User: The target is an alpha/beta hydrolase fold-3 domain-containing protein from Oleomonas cavernae.

Target sequence: MTVIQAAIRPSPLDDDAREGIRVMRHPIERPDGSALDLRAYLPACWGTARPALCRLAAGGAADDRLARRLAALLGCVVVSVDYARGPDGPLPQALDDCYAGLAWLHSQTALLKVDPHRVAVAAPAREGGLALALLRLARRRRVFPIVCALRIETLDDLQSL

Starting 85-residue minibinder: MSLEELQEKYAERLFNNPKPNDDDILQAFIEHMKKYLSKEDIKKLEKLKKEGLFNDDIKDEKKQEELFEEFFELIKKYFKAVEKQ

Here is the predicted structure of the unmutated complex.
């Protein structure tokens, strides 16, 4: 949390009282010293250990709205990973970013009240390859479990799952 | 039913049946690849699938690493093609 991190980290009370979702931004440091931005969407409801989604998507207002609605509807924690992108493709740094986001989520399961055995990666079809690569990497390493990969473009996709 | 019961019902659907979920996103990704990559690239992915890219029961670590590396190159190619639009 160096540079201008305070300027890009809004108050949880400012994020969205409309749906009762708290949004917490949490930068983590990459090996090269740059910041990987993570956004955690926390439903207001209290329960036992919650499921969580490690979400890979293009970002922006539409993705923010969908993440809030997923958290509310499923009663789950959503962690959006702002993975690296570039004109020559974002990989392998993007995969490393996604894995770091997954690792962060698992490191916070007690604080976030997440069941570490109910974590999935979620992505639209566009990020499907990255999601499947993350799934394969996590299963090979066997450190941070992922149950499955979920295709989620809109809430209607939950009906087919 | 209560909100908590509904939420748990969705969670059970999402997390207790992993293979169909993985297959669904894979098929959707293949459809996206077809828009940006050649027929030869799609055939390469189909060959990787046939050789066990997504088969968790294959114990040959070197083979799994080779399949993953080839898959990763296809993903890299796909992202480059998408970003140029």
């Amino acid at each position: 949390m160096t540079v201008i991190q305070a300027a890009i980290r809004p108050s949880p009370l400012d994020d969205d009282a409309r749906e009762g979702i708290r949004v917490m931004r949490h930068p983590i440091e990459r090996p090269d010293g740059s910041a990987l931005d993570l956004r955690a969407y926390l439903p207001a409801c209290w329960g036992t250990a919650r499921p969580a989604l490690c979400r890979l998507a293009a970002g922006g207002a539409a993705d923010d709205r969908l993440a809030r609605r997923l958290a509310a509807l499923l009663g789950c924690v959503v962690v959006s990973v702002d993975y690296a992108r570039g004109p020559d493709g974002p990989l392998p740094q993007a995969l490393d970013d996604c894995y770091a986001g997954l690792a962060w989520l698992h490191s916070q399961t007690a604080l976030l009240k997440v069941d570490p055995h109910r974590v999935a990666v979620a992505a639209p079809a566009r990020e499907g390859g990255l999601a499947l690569a993350l799934l394969r990497l996590a299963r090979r390493r066997r450190v941070f479990p992922i149950v499955c990969a979920l295709r989620i473009e809109t809430l209607d996709d939950l009906q087919s799952l | 039913m209560s909100l908590e019961e509904l939420q748990e019902k969705y969670a059970e659907r999402l997390f207790n049946n992993p293979k169909p979920n993985d297959d669904d996103i894979l098929q959707a990704f293949i459809e996206h690849m077809k828009k940006y990559l050649s027929k030869e690239d799609i055939k390469k992915l189909e060959k990787l699938k046939k050789e066990g890219l997504f088969n968790d029961d294959i114990k040959d670590e070197k083979k799994q690493e080779e399949l993953f590396e080839e898959f990763f190159e296809l993903i890299k190619k796909y992202f480059k093609a998408v970003e140029k639009q």

How does this design sit on the target?

Model: All structures and binding effects here are computed, not measured. The binder's first helix lays Y10, L14 and F15 against target L74, L150 and V147. From its second helix, I25 and F29 cover target G128, while D22 and D24 pair with target R139 and R151. A binder loop reaches target R136, and the fourth helix rests on target P90, L95 and A133.

User: What does Y10I/D24S/L53A do to the binder?

Model: It is predicted to be strongly deleterious. In the parent sequence, Y10 touches target L74, D24 forms a salt bridge with target R151, and the L53 backbone hydrogen-bonds to target R136. The variant has no reliable placement. Losing bulk and a charge together may be why.

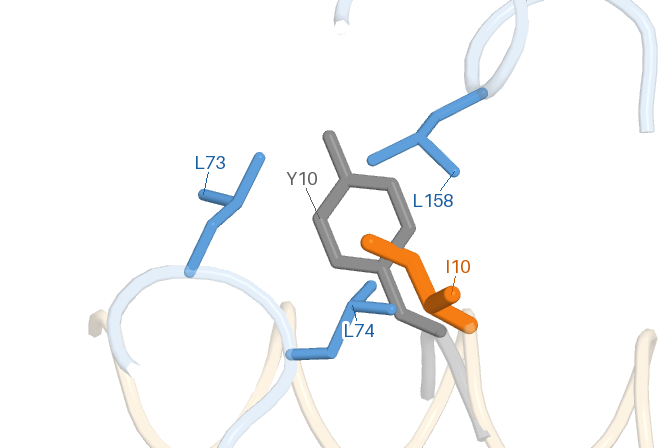
Y10I, with the old side chain gray, the new one orange, and target L73, L74 and L158 blue. These views use one predicted model apiece and draw its polar contacts as dashes; some don't hold up in repeat predictions, and the text doesn't count them.

User: What about D22Q/F72I?

Model: This pair is predicted to be beneficial, and the design becomes the parent sequence. Binder D22 contacts target R139, C148 and A149; the longer, uncharged Q22 hydrogen-bonds to R139 and lies against target L132 and L135, which may suit that partly nonpolar patch. Binder F72 rests on target P92 and L95, whereas I72 only grazes the surface. Neither change can be credited alone.

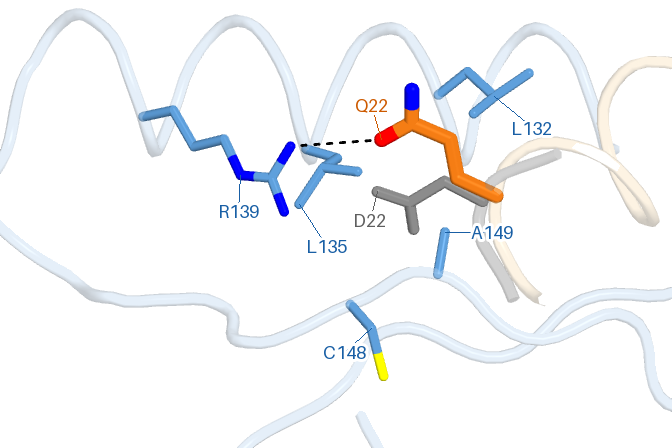
D22Q with target L132, L135, R139, C148 and A149.

User: How does P18G/K76Q fare?

Model: The prediction is strongly deleterious. Binder P18 brushes target V147 and C148, but glycine makes no lasting contact. The binder sits differently, with its position 76 moving from target L91 to L132. Replacing rigid proline with flexible glycine may loosen the start of the second helix.

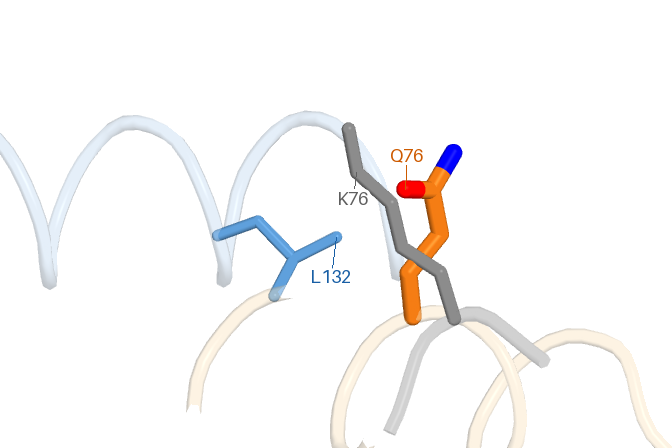
K76Q with target L132, the old binder overlaid on the new pose.

User: And P20N/A28D/F79E?

Model: These changes are predicted to be strongly deleterious. Binder D28 gains a salt bridge to target R151 while D24 loses its own, suggesting that the two acids compete. Binder E79 pairs with target R85 and still touches P90, but without an aromatic face. Binder position 20 stays off the interface.

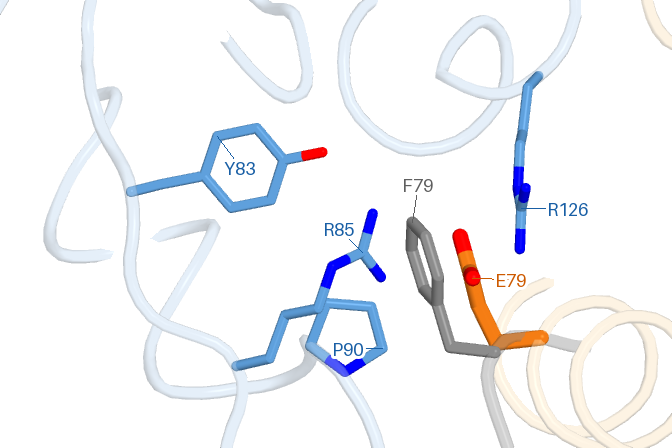
F79E with target Y83, R85, P90 and R126.

User: What happens with E4Q/D24A/D56E?

Model: A deleterious effect is predicted. Binder E56 keeps the salt bridge to target R139, and position 4 has no stable contact either way. Alanine at 24 gives up both packing and charge pairing with target R151, the likeliest cost.

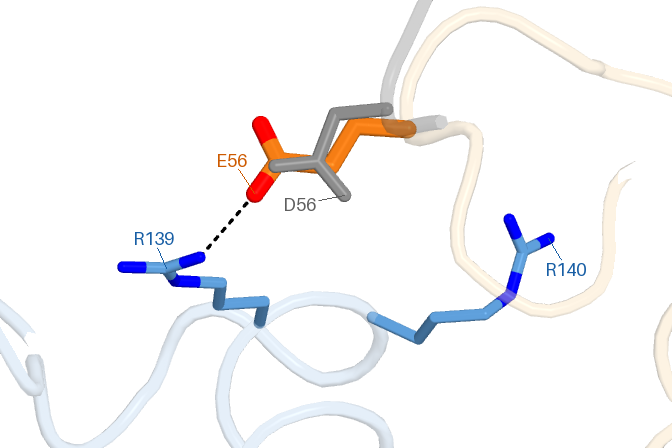
D56E with target R139 and R140.

User: What about N21T/L53F?

Model: That is predicted to be strongly deleterious. In the parent sequence, N21 lies against target L150 and the L53 backbone bonds to target R136. The variant cannot be placed with confidence, so its contacts offer no explanation.

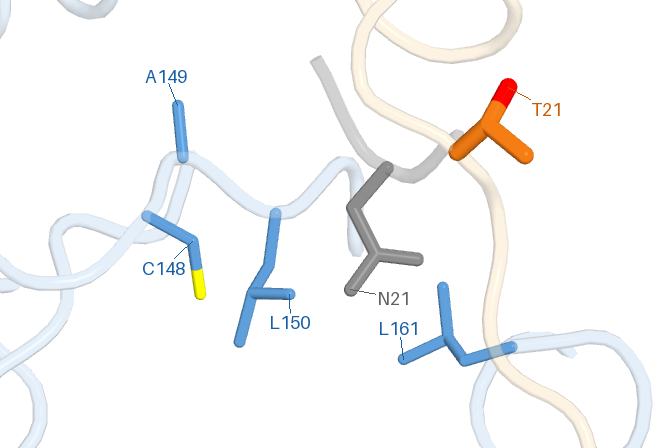
N21T overlaid on the earlier design's pose, with target C148, A149, L150 and L161.

User: And I25F/E61D?

Model: The pair is predicted to be deleterious. Binder I25 nestles among target G128, L132, A149 and R151, while F25 instead meets target C148, L150 and L161. Binder D61 gains a salt bridge to target R140, but D24 loses its bridge to target R151. The larger ring may disturb its neighbours.

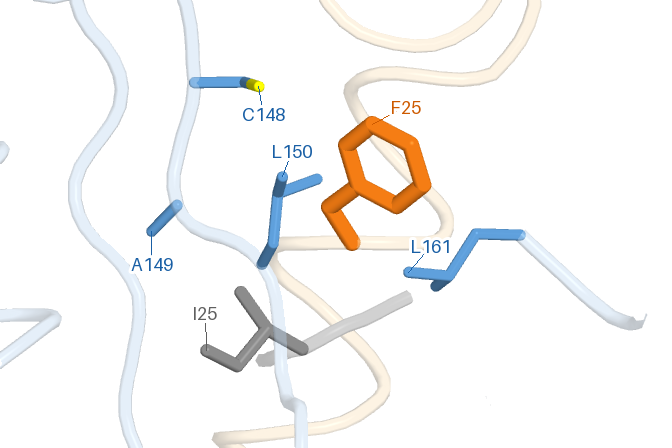
I25F with target C148, A149, L150 and L161, the old binder overlaid on the new pose.

User: How about I25F/F68L?

Model: This too comes out deleterious in the prediction. Binder F25 now stays by target G128 and reaches A123 and A131, yet the bridge from binder D24 to target R151 again disappears. Binder L68 keeps target A133 but trades L95 and R136 for L137 and R140. Touching more residues need not mean fitting better.

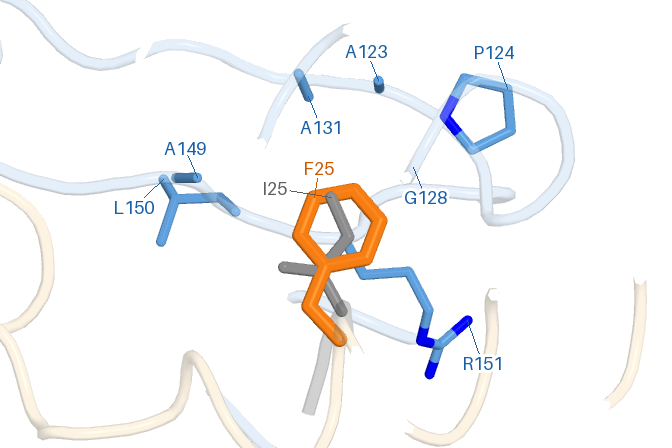
I25F with target A123, P124, G128, A131, A149, L150 and R151.

User: What does R13A/I75V do?

Model: Its predicted effect is strongly deleterious. In the parent sequence, R13 hydrogen-bonds to the backbone of target L158 and L161, and I75 covers target L91 and G129. No dependable arrangement emerges for the variant, perhaps because shortening both weakens two separate footholds.

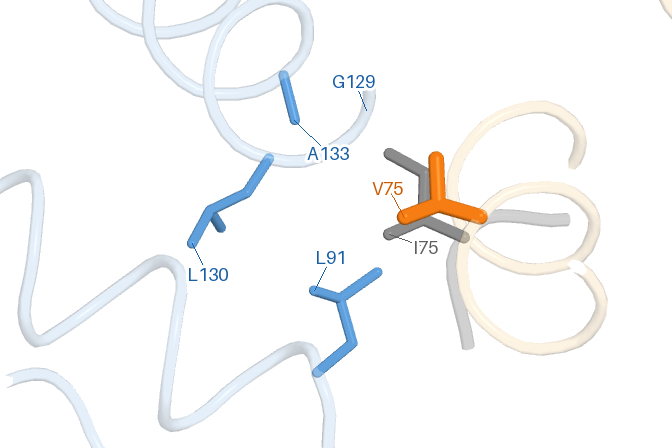
I75V with target L91, G129, L130 and A133.

User: And A11H/F54M?

Model: Together they are predicted to be deleterious. Binder A11 hardly reaches the target, whereas H11 rests on target P51 and hydrogen-bonds to the L74 and G75 backbone. Binder M54 still touches target L132, but Q22 loses its bond to target R139. Flexible methionine may be a poor substitute for the ring.

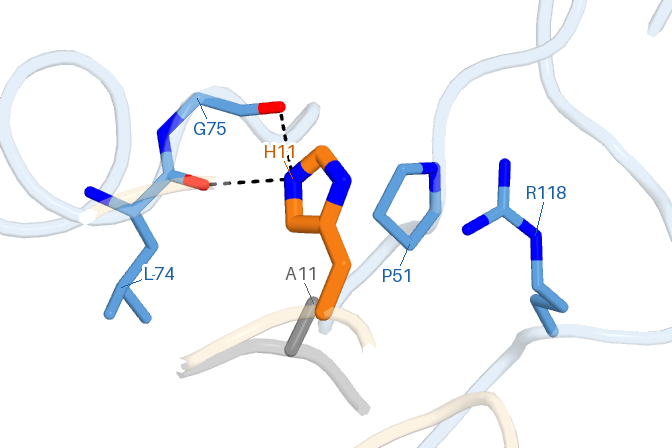
A11H with target P51, L74, G75 and R118.

User: What about D56G/I72F?

Model: This combination is predicted to be strongly deleterious. It removes the acid that pairs with target R139 and enlarges a residue that skims target L91, L95 and A133, and no trustworthy pose results. Since the starting binder accommodates F72, suspicion falls more on the loop glycine.

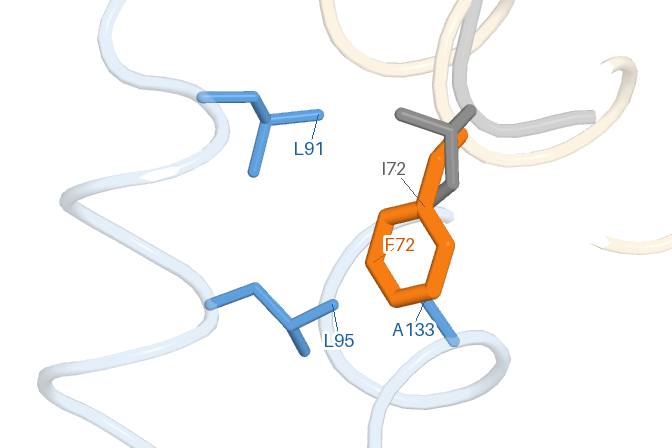
I72F overlaid on the earlier design's pose, with target L91, L95 and A133.

User: How does Y10L/A11H/L14I fare?

Model: It is predicted to be beneficial, and all three changes join the parent sequence. Binder L10 keeps target L74 and exchanges L158 for L161, while binder I14 leaves target L74 but holds L150 and L161. Unlike the small alanine, H11 hydrogen-bonds to target R118 and the L74 backbone. A11H also appears in a losing design, so any benefit may depend on the accompanying changes.

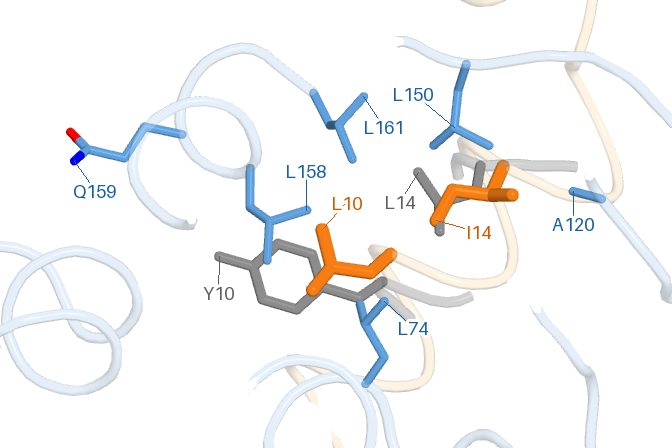
L14I and Y10L with target L74, A120, L150, L158, Q159 and L161.

User: And N16D/I25F/E61D?

Model: A strongly deleterious result is predicted. Binder D16 gains a salt bridge to target R118, F25 trades target L132 for A123 and A131, and D61 only brushes target R140. Meanwhile binder F15 slips off target V119 and V147, so the new contacts may come at the expense of existing packing.

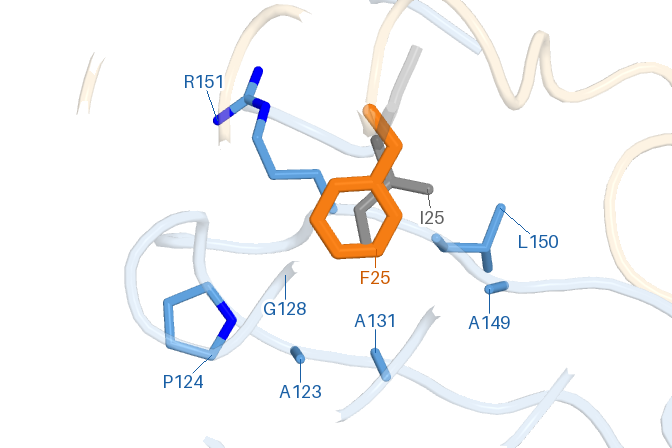
I25F with target A123, P124, G128, A131, A149, L150 and R151.

User: What happens with F71W/F79E?

Model: The changes are predicted to be deleterious. Binder F71 lies against target G129, L132 and A133, but the bulkier tryptophan makes only glancing contact. Binder E79 again pairs with target R85, while H11 loses its bond to target R118. The added salt bridge apparently does not repay the losses.

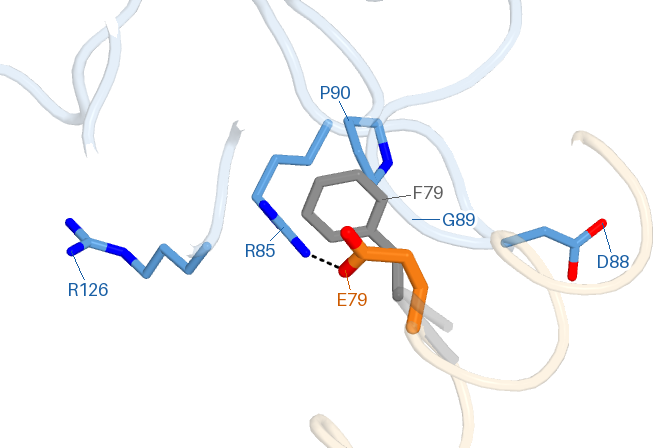
F79E with target R85, D88, G89, P90 and R126.

User: What about E61D/F68L/F71W?

Model: Here the prediction is strongly deleterious. Binder W71 keeps the phenylalanine's contacts and adds a hydrogen bond to the target G129 backbone, and position 61 stays unengaged. Where binder F68 covers target L95, A133 and R136, leucine scarcely reaches R136 and L137, a plausible source of the loss.

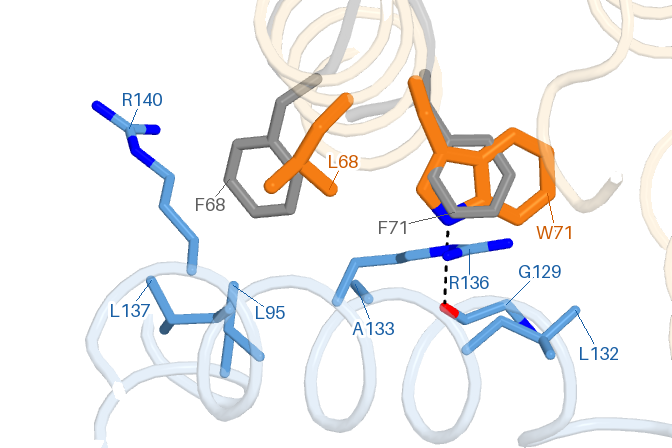
F71W and F68L with target L95, G129, L132, A133, R136, L137 and R140.

User: And F29Y/F54M?

Model: This pair is predicted to be strongly deleterious. Binder F29 covers target G128 and G129; tyrosine leaves G129 and hydrogen-bonds to the backbone of target A123 and L150. Binder position 54 shifts from target L132 to L135, and F15 loses target V119 and V147. Accommodating the hydroxyl may unsettle the wider interface, though F54M could also be responsible.

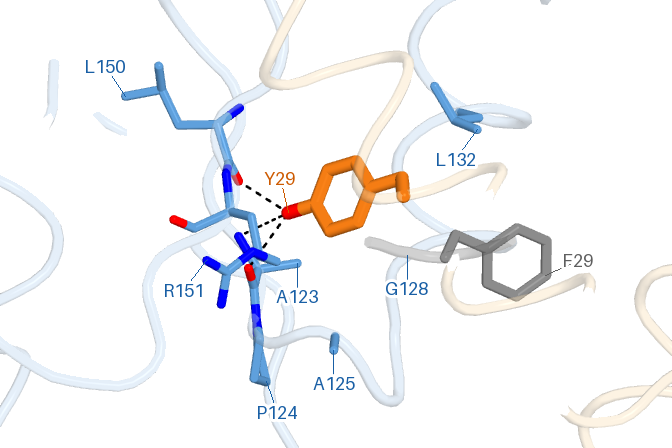
F29Y with target A123, P124, A125, G128, L132, L150 and R151.

User: What does F54M/I75V do?

Model: It is predicted to be strongly deleterious. Binder M54 retains target L132 and R136, and binder V75 retains target L91 and G129, so the contacts do not explain the result. The smaller side chains may fill the same space less well.

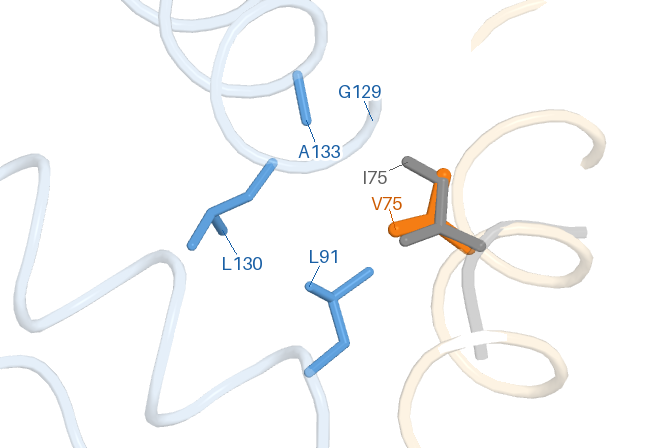
I75V with target L91, G129, L130 and A133.

User: Which design is best overall?

Model: The predictions favor the one carrying Y10L/A11H/L14I/D22Q/F72I, whose interface is modelled with confidence.

Its sequence: MSLEELQEKLHERIFNNPKPNQDDILQAFIEHMKKYLSKEDIKKLEKLKKEGLFNDDIKDEKKQEELFEEFIELIKKYFKAVEKQ

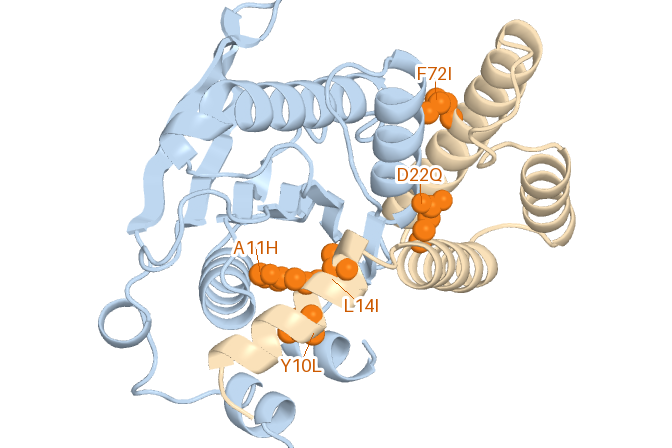
The whole final complex, with the target pale blue, the binder pale orange, and side chains that differ from the start as orange spheres.

User: What does this target want from a binder?

Model: The predictions favor closely fitted nonpolar side chains bordered by partners for the target's arginines. On the binder's first helix, that means aliphatic L10 and I14 against target L161, together with H11 bonding to target R118 and F15 over target V147. In the centre, binder I25, I75 and phenylalanines 29, 54, 68 and 71 cover the target helix from G128 to R136, where glycines and alanine allow a close approach. Around them, binder Q22 meets target R139, D24 pairs with target R151, and D56 with target R136 and R139.

The predictions disfavor designs that enlarge binder position 25, shrink 75, replace those phenylalanines, put glycine at 18 or 56, or break the D24 salt bridge. Because the changes come in groups, each individual preference is an inference. Overall, the predictions favor preserving the central packing over adding salt bridges or hydrogen bonds at its expense.